An aspartate on a helix of the target, a YCII-related domain-containing protein from Micrococcales, lies between two glutamates at the site facing our antibody Fv. Every structure and outcome here is computed, and nothing has been measured at the bench.

The target: MIVVECAFTDHPSRLELRPRHRELLAELKEEGVLVDAGPFPDGTGSICVFSADQERVDEALAADPYFSCEGVRVVAVRQVDALFGT

The starting Fv: VH: EVQLVESGGGLMRPGGSLKLSCAASGFDFDVFYLSWVRQTPEKRLEWVAYINNLTGSIYYADTEKGRFTISRDNAKNTLYLQLSSLKIEDTAMYYCVRLSRTEIEGIYWGQGTSVTVSS VL: DIKMTQSPSSMYASLGERVTFTCKASQDIKGYLSWFQQRPGKSPKTLIYRTSNLQDGVPSRFSGSGSGQDYSLTISSLEYEDMGVYFCLQNYRSSVTFGGGTKLELK

Computed backbone of the complex, before any changes:
């Protein structure tokens, strides 16, 4: 299991890319690659939780310009050994 | 404007070492896939390695495992390729390439730096 | 590794002709296919990325299409400056592989 955390800036690119970003996340959810994702309640960032290996997660992040835009910064990528499976 | 400028190529004997550099500008270096691709004298293109700057993950072509090391210096916006234990078959033009998997970001090539390995 | 096959190794065409290049992958690459051109003595230049997206600065006579394992690059009307070698590239997974190229020459 891999957890990706993002921090947000005020740059307008984030909101411009967010609709397509959410479509791509929905596709990953349907594929079984994404467990869940969402912004923090205070609006400062978000988390994505993946049930896939590092290579598949790297591919998912690279396919989505949201993660490389000026309005978003990936601040952590962590592996977690799931206690209860995927 | 995206620019990739390679340097550090030269003439080497077998068994030697070189460190190639790629100076990048015109984009956020910290978040893109940066790669090394070489073109042999027979004009065949071969991927060597890339680094996902976003996650820090590094991937090497199967044929070059253990002899080459890709690295980066984000403060200098510079990608490196350490070539070690050079062989004659490593003779090629080495290109720095910004790869992309998105529908909105293109792929950019540097001008290349020449590496010649001969006795 | 995903093998990319380009045939033939050379093509001959006249100015103003429609020219189509093909590239076949050994497995489904989900549209992660790009095309680039190399003129003699020059570095490669990207034409098309992600199957059908035109790279900035590339003339609109170039277009790309395909899905699954089969991809095409088309020049709608050949110009003299289009002479060179055309390569495909896939980057679907952690590996990157190139086709062997097709050389385009004037009749």
């Amino acid at each position: 299991m891999i957890v990706v955390e993002c921090a947000f800036t005020d740059h307008p690119s984030r909101l411009e890319l967010r609709p397509r970003h959410r479509e791509l996340l929905a596709e990953l959810k349907e594929e079984g690659v994404l467990v869940d994702a969402g912004p923090f309640p205070d609006g400062t960032g978000s988390i994505c939780v993946f049930s896939a290996d590092q290579e598949r997660v790297d591919e998912a992040l690279a396919a989505d310009p949201y993660f490389s835009c000026e309005g978003v910064r990936v601040v952590a990528v962590r592996q977690v050994d799931a206690l209860f499976g995927t | 404007e995206v620019q990739l400028v390679e340097s550090g190529g030269g003439l080497m004997r077998p068994g030697g070492s070189l460190k190639l550099s790629c100076a990048a500008s015109g984009f956020d270096f910290d978040v893109f896939y940066l790669s090394w691709v070489r073109q042999t004298p027979e004009k065949r293109l071969e991927w060597v390695a890339y680094i996902n700057n976003l996650t820090g993950s590094i991937y090497y072509a199967d044929t070059e495992k253990g002899r080459f090391t890709i690295s980066r210096d984000n403060a200098k916006n510079t990608l490196y390729l350490q070539l070690s234990s050079l062989k004659i078959e490593d003779t090629a033009m080495y290109y720095c390439v910004r790869l992309s998997r998105t529908e909105i970001e293109g792929i950019y090539w540097g001008q290349g730096t020449s590496v010649t390995v001969s006795s | 590794d995903i093998k990319m096959t380009q045939s033939p190794s050379s093509m001959y065409a006249s100015l103003g002709e429609r020219v189509t290049f093909t590239c076949k992958a050994s497995q489904d690459i989900k549209g992660y296919l790009s095309w680039f051109q190399q003129r003699p003595g020059k570095s490669p230049k990207t034409l098309i990325y992600r199957t059908s997206n035109l790279q900035d600065g590339v003339p609109s006579r170039f277009s790309g299409s395909g899905s699954g394992q089969d991809y095409s690059l088309t020049i709608s009307s050949l110009e003299y400056e289009d002479m060179g070698v055309y390569f495909c590239l896939q980057n679907y997974r952690s590996s990157v592989t190139f086709g062997g190229g097709t050389k385009l020459e004037l009749k």

Numbering runs sequentially along each chain. H: and L: mark the binder's heavy and light chains, and unprefixed residues, like that aspartate, D58, are the target's. Each round mutates the template, the best design so far, and is judged against it.

In CDR-L3, L:S94 touches and hydrogen-bonds to E55, while its backbone bonds to E59. Does S to V at position L:94 disrupt association with the target? No, predicted association improves, and this becomes the template. Valine gives up the E55 bond but keeps the backbone one and rests against both glutamates, whose carbon stems probably suit a small nonpolar group.

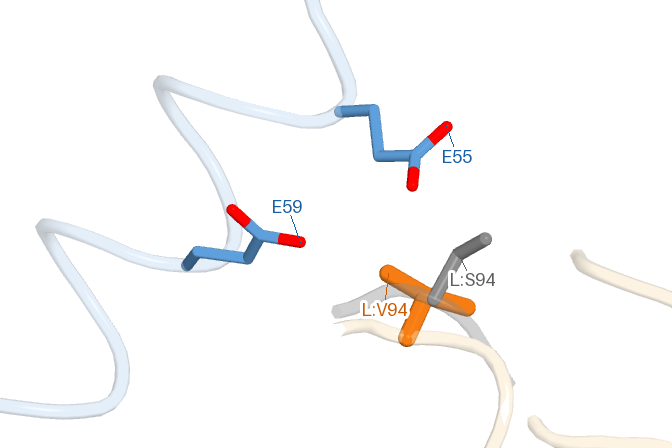
S to V at L:94 beside E55 and E59, with the old side chain gray, the new one orange and target residues blue. In every panel, a dashed line is a polar contact in that particular model; the text follows the consensus of the predictions, so the two can differ.

H:Y59, in CDR-H2, lies against E55 and D58 and hydrogen-bonds to D58. Does Y to P at position H:59 cost us anything? Yes, predicted binding falls sharply. The variant cannot be placed reliably on the target, so its contacts are unknown. Proline lacks the aromatic ring and hydroxyl, and may also strain the backbone.

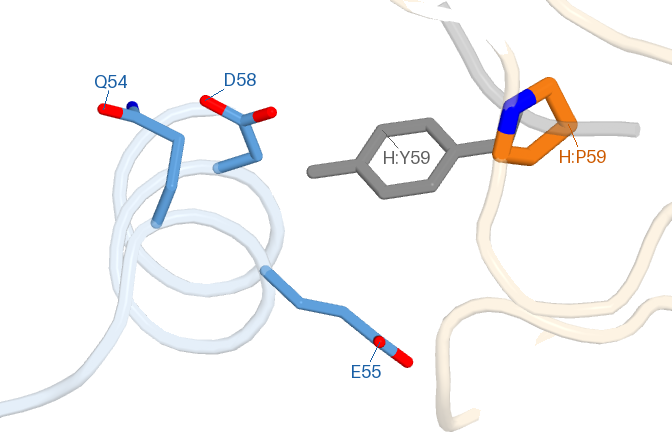
Y to P at H:59, laid onto the template's pose near Q54, E55 and D58.

Take N to F at position H:52, N to H at H:53 and I to G at H:107. Of the old residues, only H:N52 has a steady contact, a hydrogen bond to D58. Should this combination be avoided? No, it boosts predicted binding, and we keep all three. H:F52 settles against D58, L61 and A62, H:H53 grazes S68, and H:G107 makes no lasting contact. Covering the nonpolar L61 and A62 is a plausible benefit, though no mutation is isolated.

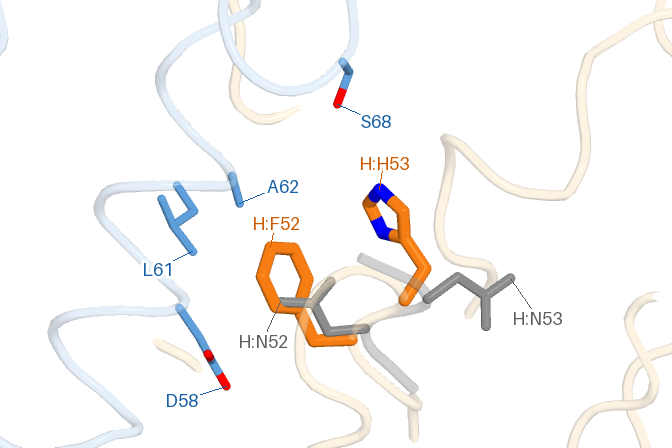
N to F at H:52 and N to H at H:53, with D58, L61, A62 and S68.

L:S95 has no steady hold on the target. How would you describe the impact of S to K at position L:95? Positive, the prediction says, so lysine joins the template. It makes no steady contact either, though elsewhere H:H53 now hydrogen-bonds to S68 and H:L54 meets F67. Long-range attraction to the acidic helix is possible, but the mutation's own contacts explain nothing.

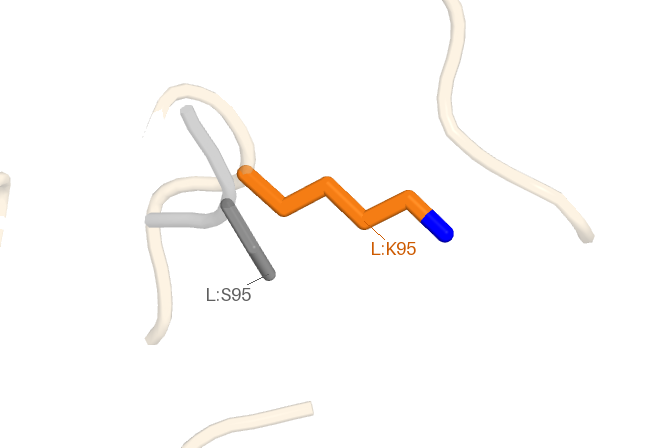
S to K at L:95, with no target residue close enough to draw.

H:D30 makes no steady contact, while H:T102, in CDR-H3, leans on P65. Would D to N at position H:30 with T to N at H:102 be a step backward? Yes, modelled binding worsens. H:N30 still engages nothing and H:N102 reaches A63 as well as P65, but the bond from H:H53 to S68 disappears, which may outweigh the added contact.

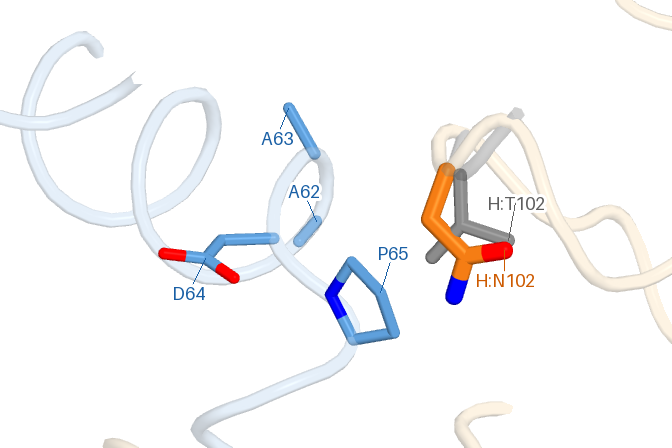
T to N at H:102, with A62, A63, D64 and P65.

Now try Y to T at position H:59, E to F at H:103 and V to L at L:94. The tyrosine holds E55 and D58, the glutamate forms a salt bridge with R20, and the valine touches E55 and E59. Where should this variant rank? Far below the template in predicted binding. H:T59 and H:F103 both lose touch with the target, while L:L94 shifts from E55 to D58. Either lost anchor could be responsible.

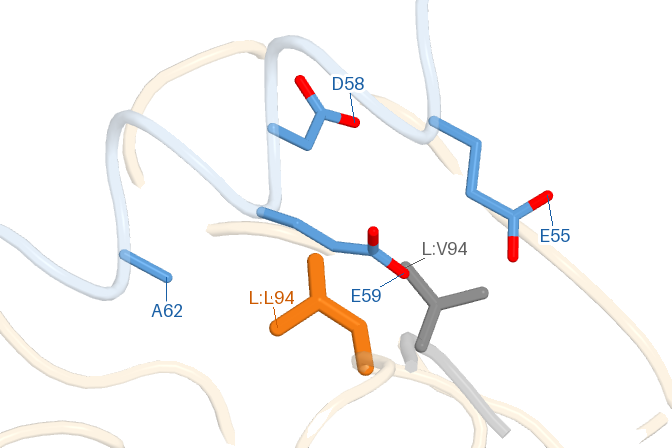
V to L at L:94, with E55, D58, E59 and A62.

H:F52 covers D58, L61 and A62, H:Y59 holds E55 and D58, and L:R93 pairs with E59 near the like-charged R56. Do F to H at position H:52, Y to R at H:59 and R to Y at L:93 disrupt association? Yes, severely, in the model. H:H52 bonds to the D58 backbone but leaves L61 and A62, H:R59 only brushes E55, and L:Y93 touches E59 without a salt bridge. Relief from charge repulsion apparently cannot cover these losses.

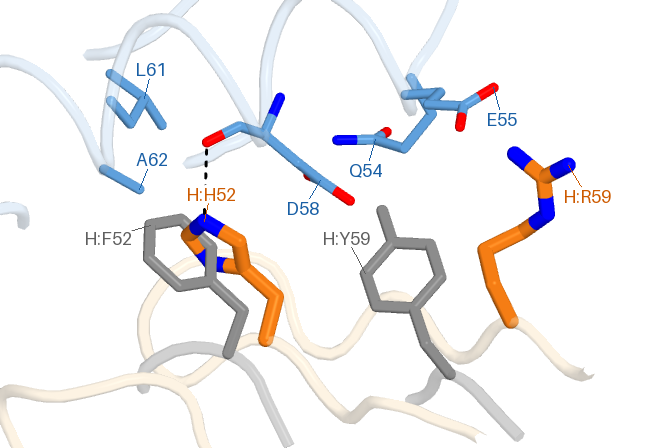
F to H at H:52 and Y to R at H:59, with E55, D58, L61 and A62.

H:T102 and H:I104 both rest on P65. Does pairing T to N at position H:102 with I to V at H:104 cost us anything? Yes, some predicted binding is lost. Both keep P65, the asparagine adds A63, and S68 bonds to H:E105 instead of H:H53. That may be a poor exchange, but this round cannot separate the mutations.

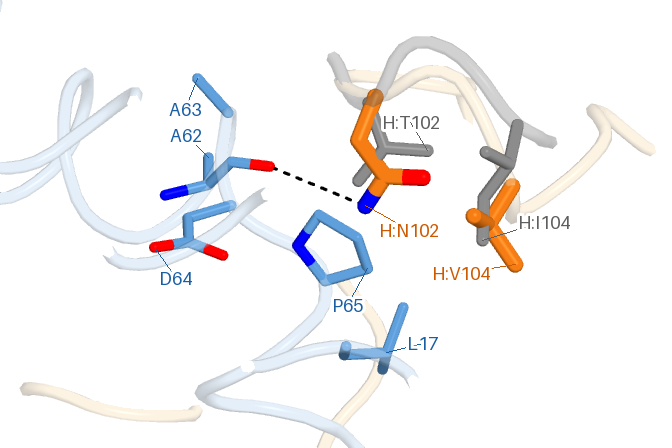
T to N at H:102 and I to V at H:104, with L17, A62, A63 and P65.

H:S57 and H:Y59 each hydrogen-bond to D58, and the tyrosine also touches E55. Should S to N at position H:57 with Y to L at H:59 be avoided? Yes, computed binding drops steeply. H:N57 keeps its bond and reaches Q54, but H:L59 retains only E55. H:Y50 picks up a bond to D58, seemingly no substitute for the tyrosine lying against it.

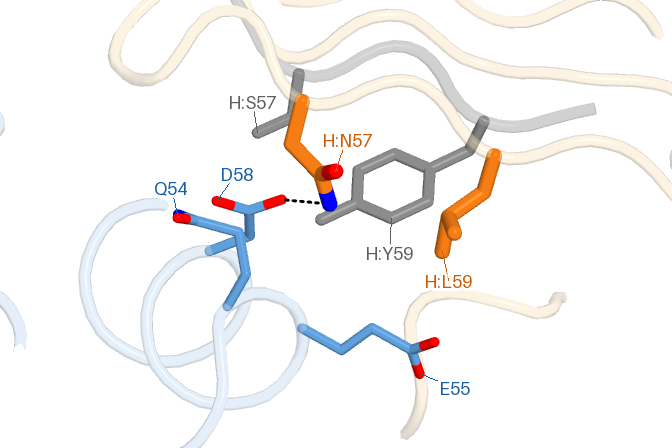
S to N at H:57 and Y to L at H:59, with Q54, E55 and D58.

What is the impact of T to N at position H:102 alone, where threonine meets P65? Negative, most likely, since predicted binding declines. Asparagine again adds A63, and H:H53 again lets go of S68. This mutation is thus enough to hurt the present template, perhaps by shifting how the loops sit.

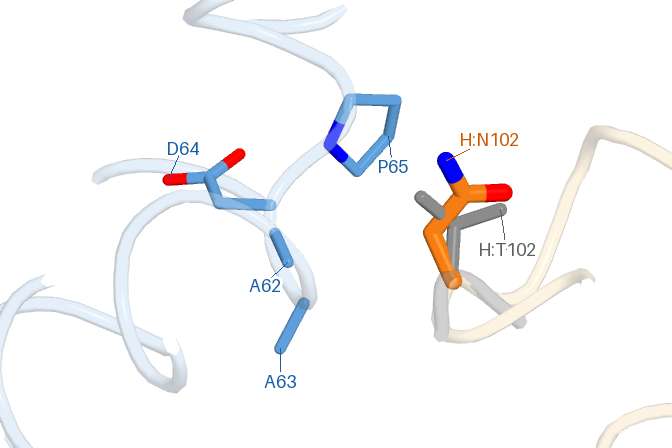
T to N at H:102, with A62, A63, D64 and P65.

Would Y to W at position H:59, replacing the ring that lies along E55 and D58 and bonds to the latter, be a step backward? Yes, a long one in predicted binding. Tryptophan still hydrogen-bonds to D58, but its bulk lies against Q54 and E55 and no longer against the aspartate. An aromatic donor is apparently not enough without tyrosine's fit.

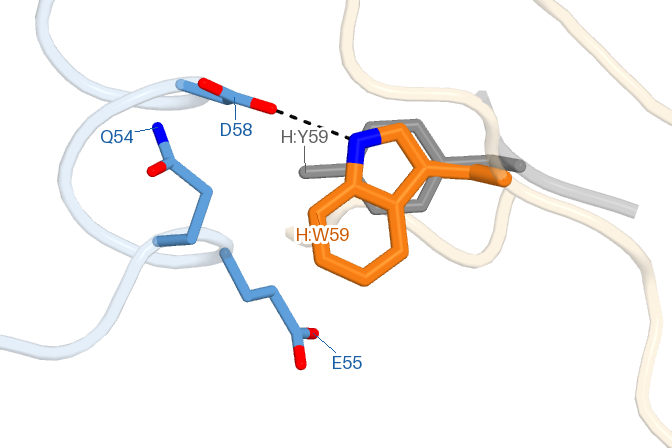
Y to W at H:59, with Q54, E55 and D58.

H:S57 bonds to D58, and L:R93 pairs with E59. How should S to K at position H:57 with R to Y at L:93 rank against the template? Far below it, by prediction. H:K57 touches Q54 rather than pairing with D58, and L:Y93 merely skims E59. Both acids lose a polar partner, which probably explains the fall, although we cannot divide the blame.

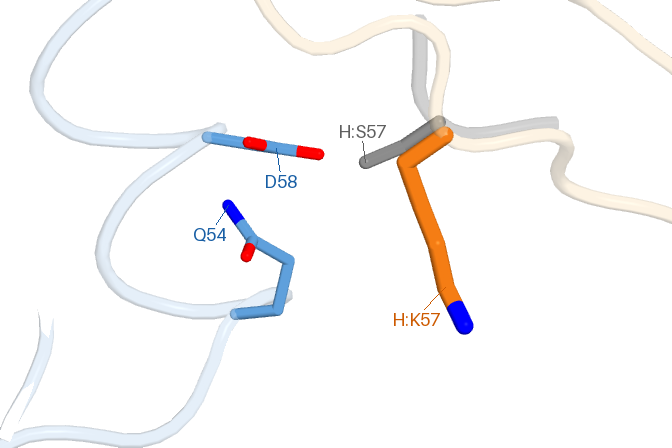
S to K at H:57, with Q54 and D58.

Consider Y to V at position H:59, R to S at H:101 and R to K at L:93. Besides the tyrosine's hold on E55 and D58 and the L:R93 bridge to E59, we have H:R101 bonding to the E59 backbone and stretching along E59, A62 and A63. Is association disrupted? Yes, the model weakens it greatly. L:K93 preserves the bridge, but H:V59 loses contact and H:S101 hardly reaches the alanines. The shortened side chains are the likelier cause.

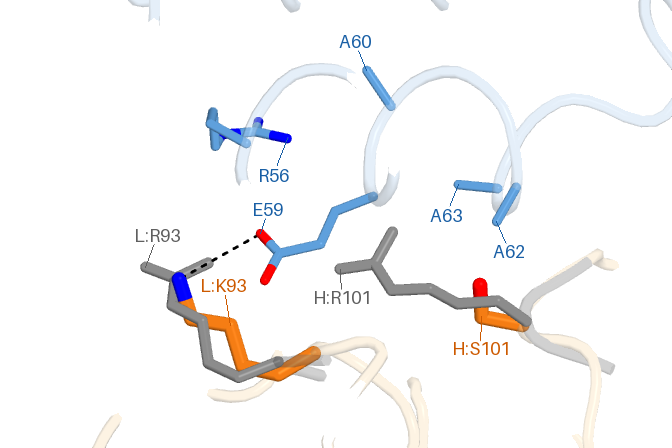
R to S at H:101 and R to K at L:93, with R56, E59, A62 and A63.

H:Y59 holds E55 and D58, H:T102 meets P65, and L:V94 touches E55 and E59. Do Y to R at position H:59, T to M at H:102 and V to H at L:94 cost us anything? Yes, a great deal of predicted binding. H:R59 forms a salt bridge with E55 but leaves D58, H:M102 adds A63, and L:H94 keeps only the backbone bond to E59. The new charge pair seems unable to repay the lost packing.

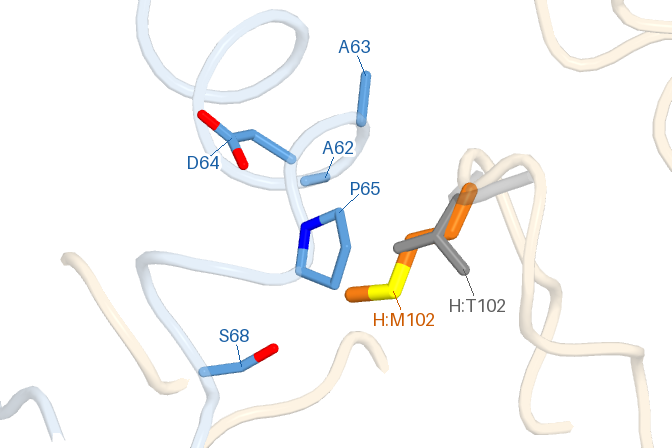
T to M at H:102, with A62, A63, P65 and S68.

Should I to V at position H:104, where isoleucine rests on P65, be avoided by itself? Not necessarily, as predicted binding is about the same and the template stays. Valine still meets P65, suggesting that isoleucine's extra carbon adds little.

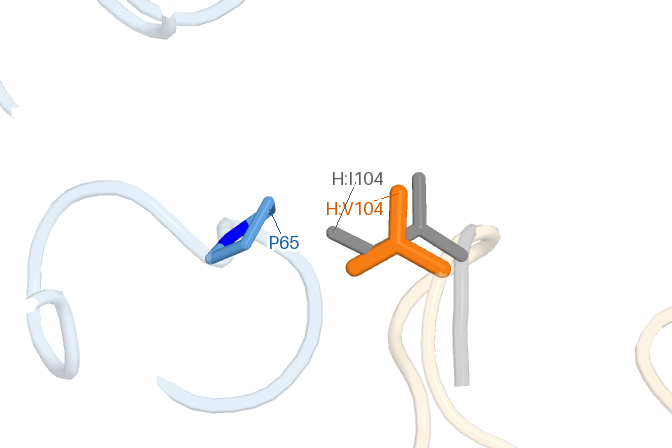
I to V at H:104, beside P65.

What impact has Y to K at position H:59, offering a positive charge where the ring contacts E55 and D58? Strongly negative, in the prediction. Lysine bridges to E55 but abandons D58, and the contacts of H:H53 with S68 and H:L54 with F67 go too. Even beside acids, shape appears to matter more here than charge.

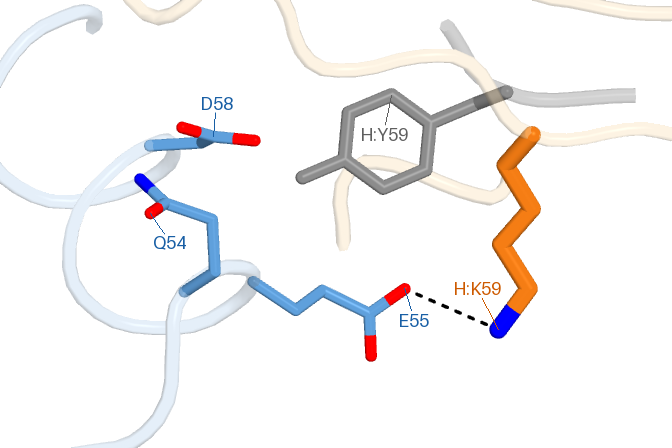
Y to K at H:59, with Q54, E55 and D58.

Combine S to N at position H:57, Y to K at H:59 and T to N at H:102, whose old residues engage D58, E55 with D58, and P65 respectively. Is this a step backward? Yes, modelled binding is far worse. H:N57 keeps D58 and adds Q54, H:K59 bridges to E55, and H:N102 adds A63. The lysine, very costly on its own, probably dominates.

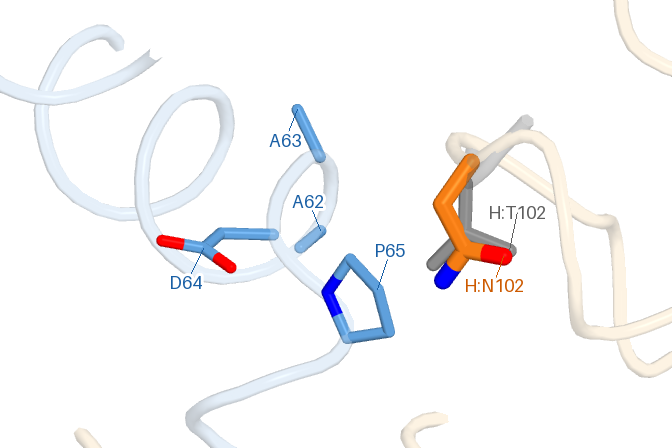
T to N at H:102, with A62, A63, D64 and P65.

H:V31, in CDR-H1, sits against S68, and H:T102 against P65. How should V to A at position H:31 with T to N at H:102 rank? Above the template in predicted binding, so both are kept. H:A31 only grazes S68, while H:N102 touches A63 and P65 and forms a backbone-to-backbone hydrogen bond with A62. This time H:H53 keeps its bond to S68. The smaller alanine may let the loops settle around an asparagine that hurts alone, but alanine is never tried separately.

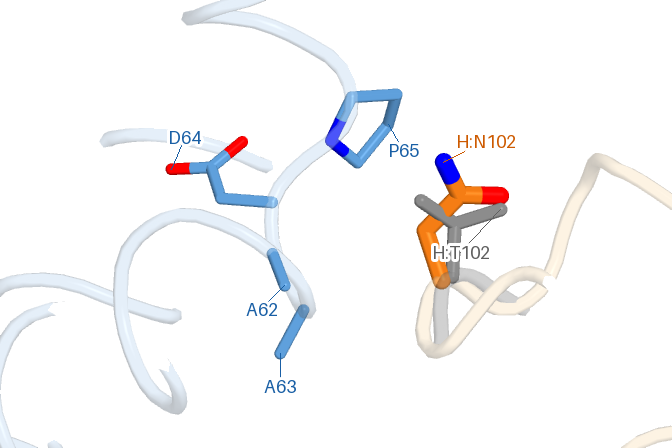
T to N at H:102, with A62, A63, D64 and P65.

That variant is the best overall, with a confidently modelled interface and predicted binding far better than the start's.

Its sequence: VH: EVQLVESGGGLMRPGGSLKLSCAASGFDFDAFYLSWVRQTPEKRLEWVAYIFHLTGSIYYADTEKGRFTISRDNAKNTLYLQLSSLKIEDTAMYYCVRLSRNEIEGGYWGQGTSVTVSS VL: DIKMTQSPSSMYASLGERVTFTCKASQDIKGYLSWFQQRPGKSPKTLIYRTSNLQDGVPSRFSGSGSGQDYSLTISSLEYEDMGVYFCLQNYRVKVTFGGGTKLELK

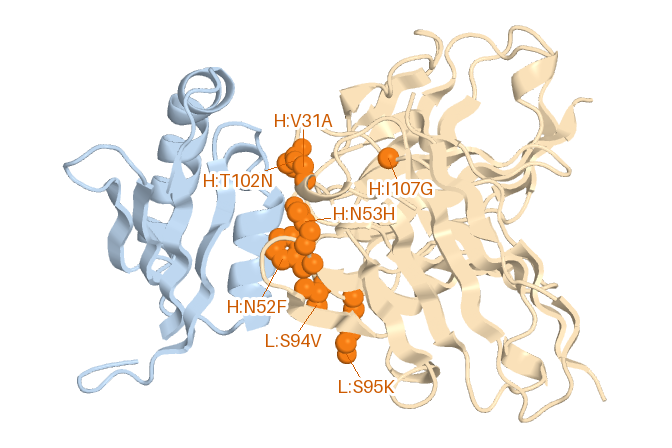
The final complex, with the target pale blue, the binder pale orange and side chains that differ from the start as orange spheres.

So what does this target want? The predictions favor surrounding D58 with the hydroxyls of H:T55, H:S57 and above all H:Y59, where every replacement tried, alone or in company, fares far worse. They favor nonpolar cover too: valine at L:94 against the glutamates, an aromatic ring at H:52 over L61 and A62, leucine at H:54 against F67 and V74, and isoleucine or valine at H:104 on P65.

The best design also keeps a long arginine at H:101 along E59 and the alanines, a positive charge at L:93 for E59, a negative one at H:103 for R20, and histidine at H:53 bonded to S68, though none is tested alone. Lysine at L:95 is favored without steady contact. The predictions argue against trading the tyrosine for charge or bulk, against combinations that strip polar partners from D58 and E59, and against asparagine at H:102 without alanine at H:31.